Side-chain substitutions in a minibinder against an Opitutae SWIM-type domain-containing protein

Target sequence: MFSAAKDAMASRAAQAYLNNRIARYGRLQELRIDSRARTMEGTCLLDGERTPITIQVERYEISERDGAKYLTMHRCRCARPWLQNLLRDFVEGRSVELPAWAAAAL

Starting binder sequence: NNGAEEERRKMLRTYYKILKFQSDFLKKLHEELKDELSPETLKKLKKLIKEHKDMLEKGEKGEMTVKQAEETMAKFFIFLEEN

The target is a SWIM-type domain-containing protein from Opitutae, and the sequence shown may be a single domain of it. The site runs from Phe2, in a loop, along a helical surface that includes Lys6, Met9, Ala13, Ala16 and Tyr17, and takes in a second helical segment bearing Trp101, Ala104 and Ala105. The 83-residue binder covers this largely nonpolar surface with helices 1 and 3.

All structures, and all gains, losses and neutral effects, are computational estimates rather than measurements. Each variant carries one substitution in the binder and is compared with the baseline, the best design up to that point.

Variant 1. F79A shortens Phe79 in helix 3, which packs against target Phe2. With this substitution, the predicted verdict for binding is impairment. Ala79 makes no stable contact, and binder Leu29 also loses Phe2. A methyl group probably cannot replace the ring in covering this aromatic residue.

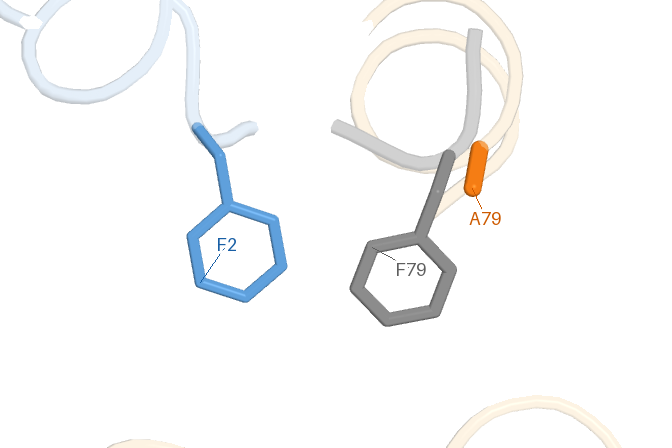
F79A beside target Phe2, with the old side chain in gray, the new one in orange and target residues in blue. In every panel, a dashed line is a polar contact in that particular model; some don't hold up in repeat predictions, and the text doesn't count them.

Variant 2. F25W enlarges Phe25 in helix 1, which rests on target Ala5 and Met9. The computed binding call is essentially no change, and Phe25 stays. Trp25 keeps both partners and reaches Phe2. Binder Met11 gains target Tyr17 and Asn20, and binder Ala74 gains Ala100, while binder Thr14 loses Asn20. The wider contact brings no evident benefit.

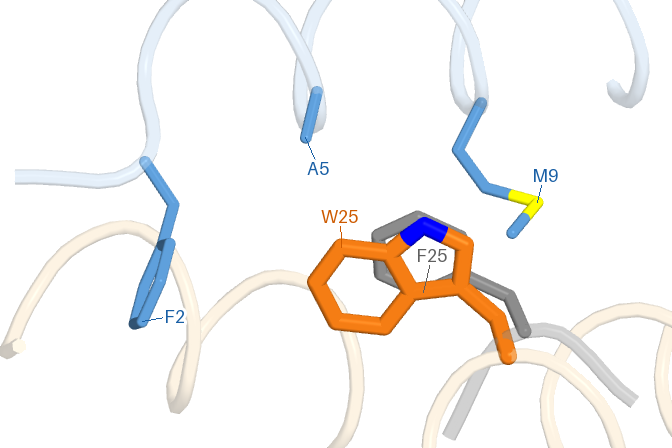
F25W with target Phe2, Ala5 and Met9.

Variant 3. T14V replaces the hydroxyl of Thr14, a helix 1 residue lying against target Ala16 and Asn20, with a methyl group. The binder shows a predicted affinity on a par with the baseline, which is retained. The similarly shaped valine touches the same residues, suggesting that the hydroxyl contributes little.

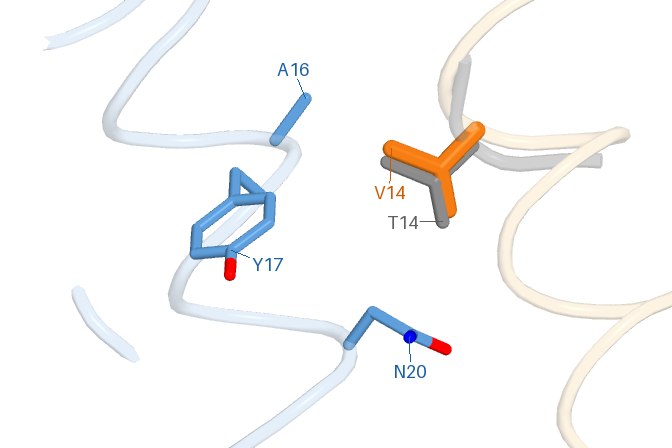
T14V with target Ala16, Tyr17 and Asn20.

Variant 4. L80N puts an amide in place of Leu80 in helix 3, which packs against target Phe2 and Lys6. The substitution seems to hurt predicted binding severely. Asn80 only grazes Phe2, Ala5 and Lys6, and binder Thr14 loses Asn20. The aromatic ring and the hydrocarbon stem of the lysine likely need a nonpolar partner, a role that asparagine fills poorly.

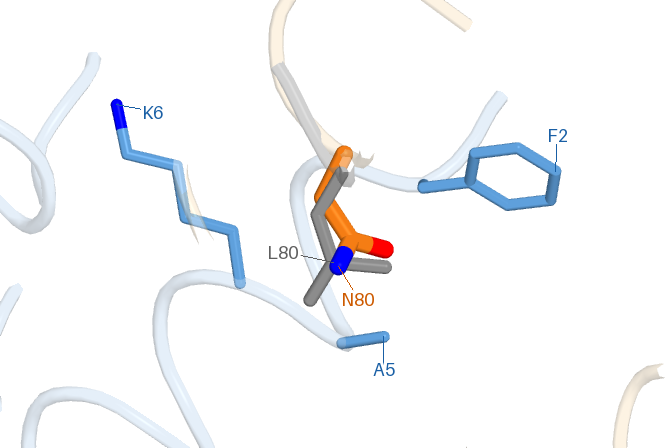
L80N with target Phe2, Ala5 and Lys6.

Variant 5. F25R introduces a positive charge at Phe25, the ring over target Ala5 and Met9. The modelled verdict is improvement, and this variant becomes the baseline. Arg25 packs against Met9 alone, while binder Leu80 picks up Ala5. A flexible chain may let the neighbors settle more closely than either aromatic ring does, with its charged tip free to face solvent.

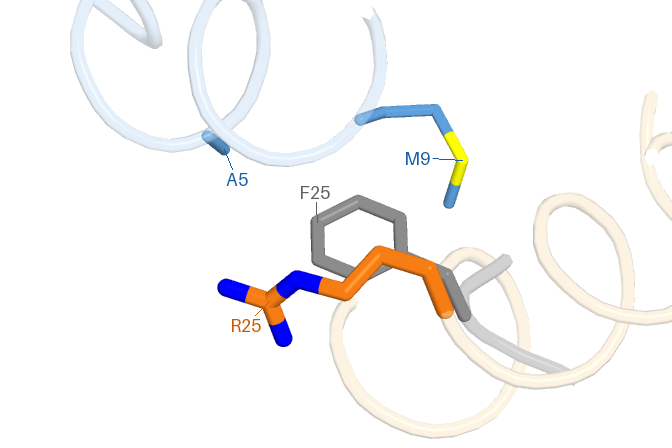
F25R with target Ala5 and Met9.

Variant 6. M73Y places an aromatic ring at Met73 in helix 3, which lies against target Trp101. The predicted call is a large loss. The variant cannot be placed reliably on the target, so its contacts are unknown. One possibility is that the rigid tyrosine does not fit the space methionine occupies beside the indole.

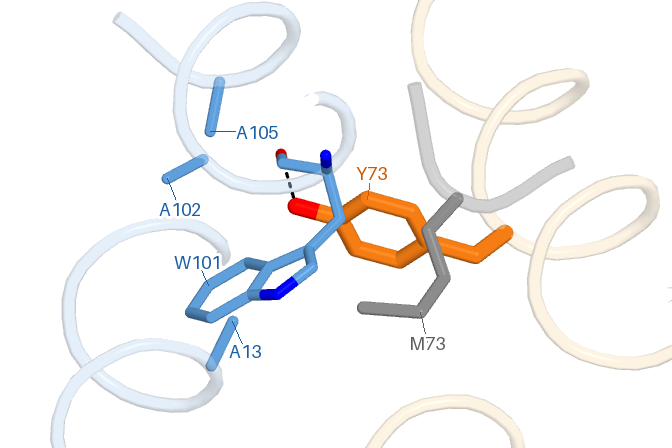
M73Y with target Ala13, Trp101, Ala102 and Ala105.

Variant 7. F21N makes Phe21 in helix 1, which now contacts target Met9 and Arg12, small and polar. Expected affinity is about level with the baseline, and Phe21 is kept. Asn21 retains only Arg12. Binder Gln22 loses Met9 and binder Leu80 loses Ala5, while binder Met11 gains Tyr17. The contacts do not readily explain why these losses cost so little.

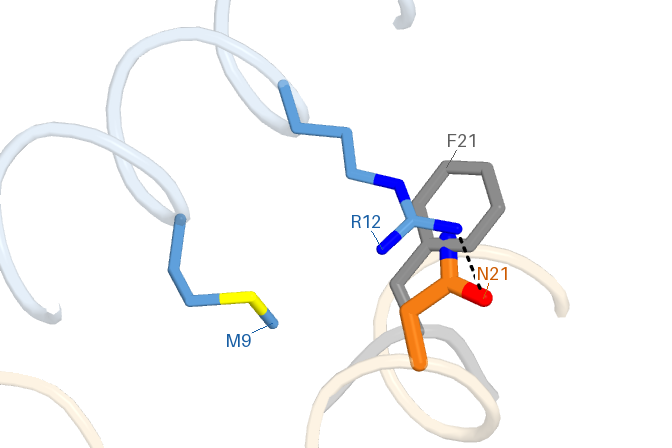
F21N with target Met9 and Arg12.

Variant 8. N83Y alters the binder's terminal loop residue, Asn83, which touches target Phe2. The substitution appears to hurt modelled binding. Tyr83 still contacts Phe2 and binder Met11 gains Tyr17, but binder Phe79 loses Phe2. The new ring may displace a more useful partner, consistent with the result for F79A.

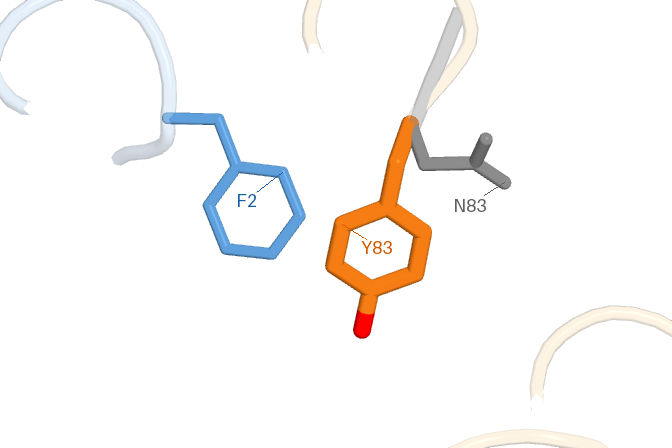
N83Y with target Phe2.

Variant 9. E70S shortens Glu70 in helix 3, which packs against target Trp101. The predicted verdict is no appreciable change, so Glu70 remains. Ser70 exchanges that packing for a hydrogen bond to the Trp101 backbone. The two interactions may be of similar value, and the negative charge seems dispensable.

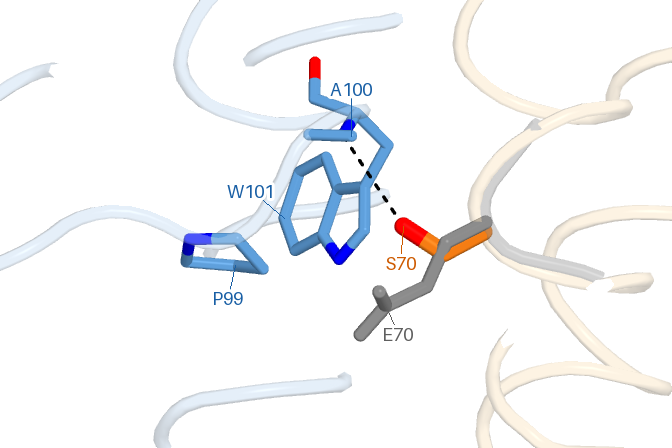
E70S with target Pro99, Ala100 and Trp101.

Variant 10. L33M lengthens Leu33 in helix 1, which contacts target Phe2 in the baseline. The computed call is neutral, and the substitution is not adopted. Met33 keeps Phe2 and adds target Met1. That residue is at the end of the chain and may be too mobile to offer much.

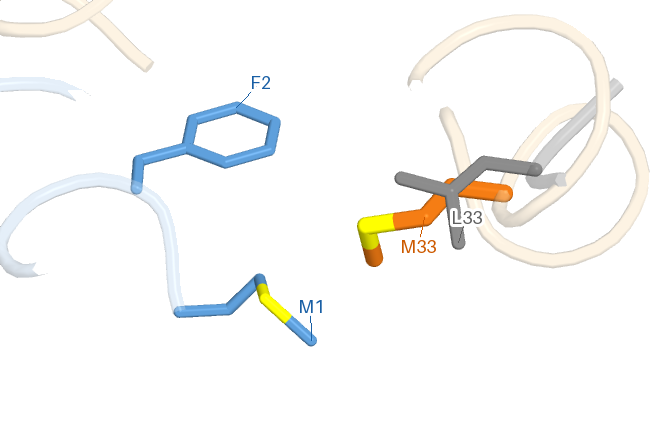
L33M with target Met1 and Phe2.

Variant 11. M73I puts a branched side chain at Met73, next to target Trp101. The binder roughly matches the baseline in predicted affinity, and Met73 stays. Ile73 still packs against Trp101, which binder Phe77 now also reaches, and binder Met11 gains Tyr17. Unlike tyrosine, a nonpolar chain of about methionine's size appears to fit.

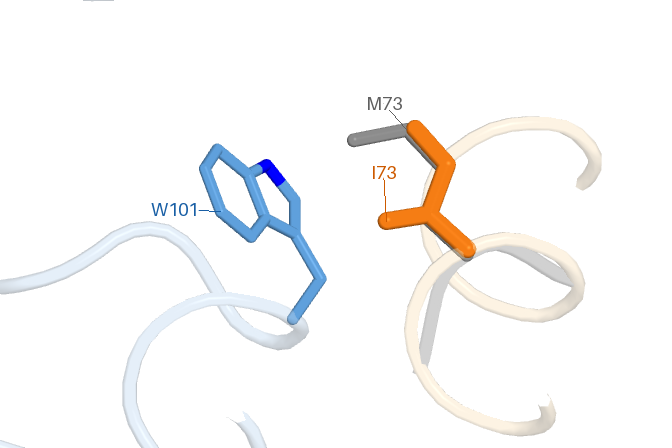
M73I with target Trp101.

Variant 12. Q22A trims Gln22 in helix 1, which lies against target Met9 in the baseline. The substitution seems to weaken predicted binding. Ala22 scarcely reaches Met9, binder Arg25 loses it, and binder Leu80 loses Ala5. Although polar, glutamine probably supplies useful packing through its methylene groups and may support its neighbors.

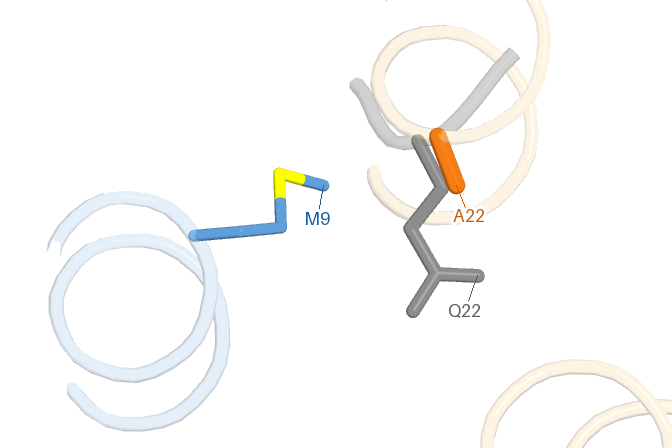
Q22A with target Met9.

Variant 13. F21W enlarges Phe21, which sits against target Met9 and Arg12. The computed verdict for binding is improvement, and the variant becomes the baseline, carrying F25R with it. Trp21 keeps both partners and extends to Ala16, while binder Ile18 loses Ala16 and binder Arg25 loses Met9. The indole may span this stretch of target helix more fully. Since asparagine is about as good as phenylalanine here, the gain seems specific to tryptophan's reach and shape.

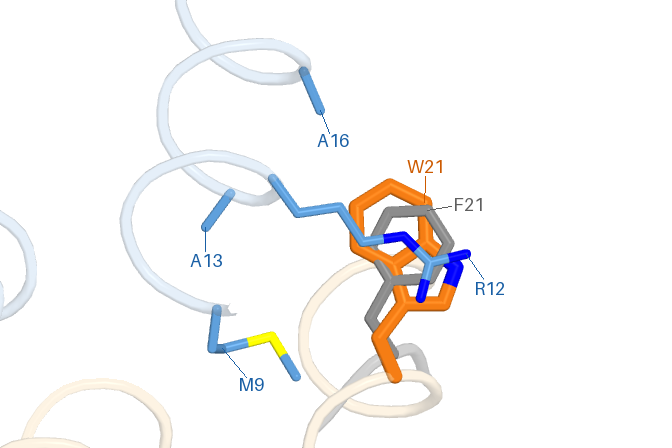
F21W with target Met9, Arg12, Ala13 and Ala16.

Variant 14. M73Q makes Met73, against target Trp101, polar at a similar length. The predicted call is a loss. Gln73 still touches Trp101, so the difference is probably chemical. An amide gives up favorable interactions with water when it packs against the indole, a penalty that methionine and isoleucine largely avoid.

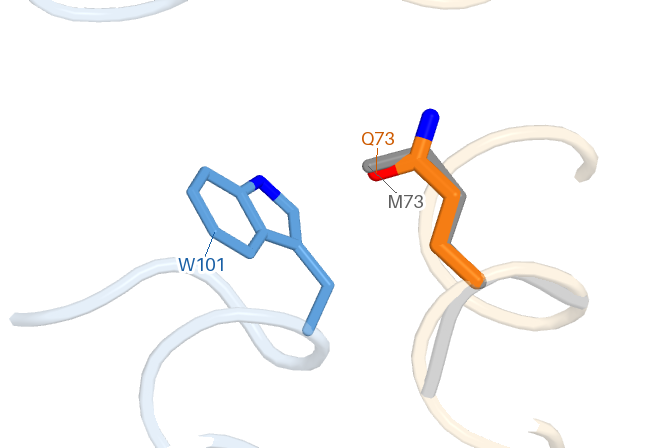
M73Q with target Trp101.

Variant 15. I78L moves the branch point of Ile78 in helix 3, which only brushes target Ala104. Modelled affinity is comparable to the baseline, which is unchanged. Leu78 packs against Ala104, but this small, probably peripheral contact appears to add little.

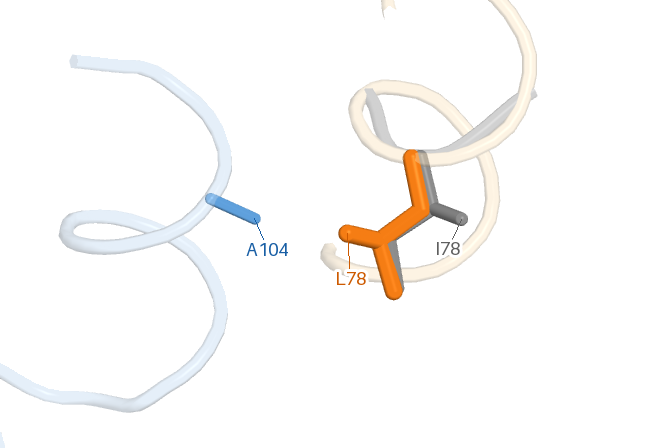
I78L with target Ala104.

Variant 16. E70Y introduces a ring at Glu70, beside target Trp101. The substitution seems to hurt predicted binding greatly. No dependable bound arrangement emerges, so new contacts cannot be assigned. Because serine is tolerated, crowding by the ring is a likelier cause than loss of the charge.

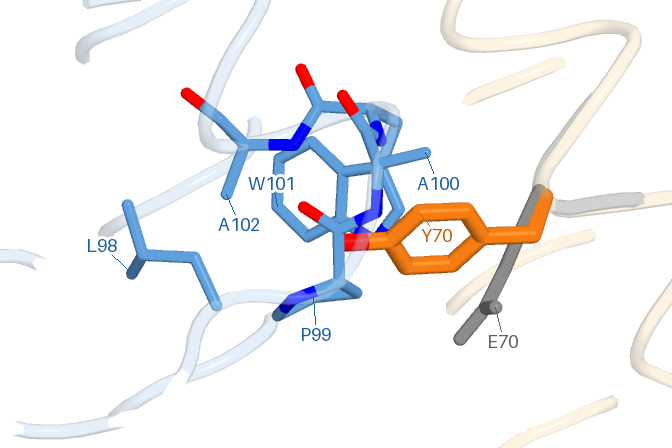
E70Y laid onto the baseline's pose, with target Leu98, Pro99, Ala100, Trp101 and Ala102.

Variant 17. M11L replaces Met11 in helix 1, which has only marginal contact with target Asn20 and Arg21. The expected verdict is little or no change, and Met11 is kept. Leu11 packs against target Tyr17. That contact also appears with methionine in several neutral variants and an impaired one, so it seems to carry little weight.

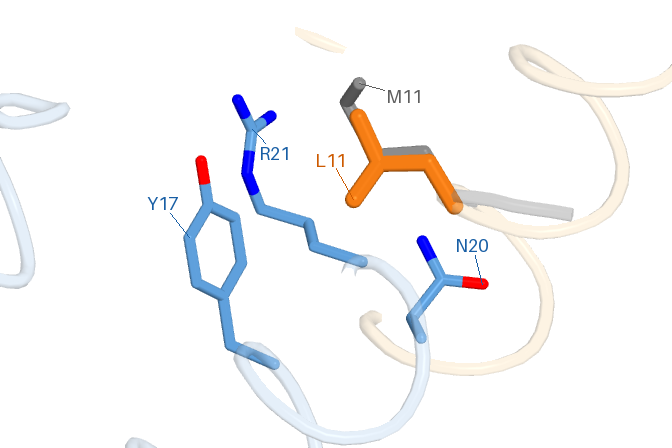
M11L with target Tyr17, Asn20 and Arg21.

The best design overall is variant 13, which combines F25R and F21W. It is predicted to bind far better than the starting design, and its interface is modelled with confidence.

Final binder sequence: NNGAEEERRKMLRTYYKILKWQSDRLKKLHEELKDELSPETLKKLKKLIKEHKDMLEKGEKGEMTVKQAEETMAKFFIFLEEN

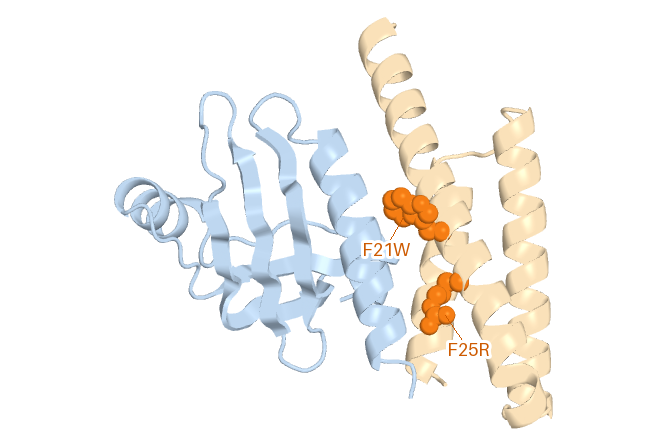
The final complex, with the target in pale blue, the binder in pale orange and the side chains that differ from the start as orange spheres.

The predictions favor nonpolar cover for target Phe2, Met9 and Trp101. Around Phe2, they favor keeping binder Leu80 and Phe79, although Phe79 makes no steady contact in the final model. Leucine or methionine serves at binder position 33. Near Met9, the preferred binder residues are tryptophan at 21, glutamine rather than alanine at 22, and arginine rather than an aromatic ring at 25, where the benefit may be indirect. Beside Trp101, binder position 73 suits a medium-sized nonpolar chain, methionine or isoleucine, and position 70 accepts glutamate or serine.

Several binder contacts persist from start to finish but are not tested by substitution. Tyr15 packs against target Tyr17 and Trp101 and hydrogen-bonds to the latter, Phe76 and Phe77 cover Met9, and Glu81 forms a salt bridge with Lys6. Ile18, Leu29 and Ala74 rest on target Ala13, Phe2 and Trp101, respectively.

The predictions argue against tyrosine at binder positions 70, 73 and 83, amides at 73 and 80, and truncation to alanine at 22 and 79. Conservative substitutions at 11, 14, 33 and 78 leave predicted binding about the same, even where they add a contact.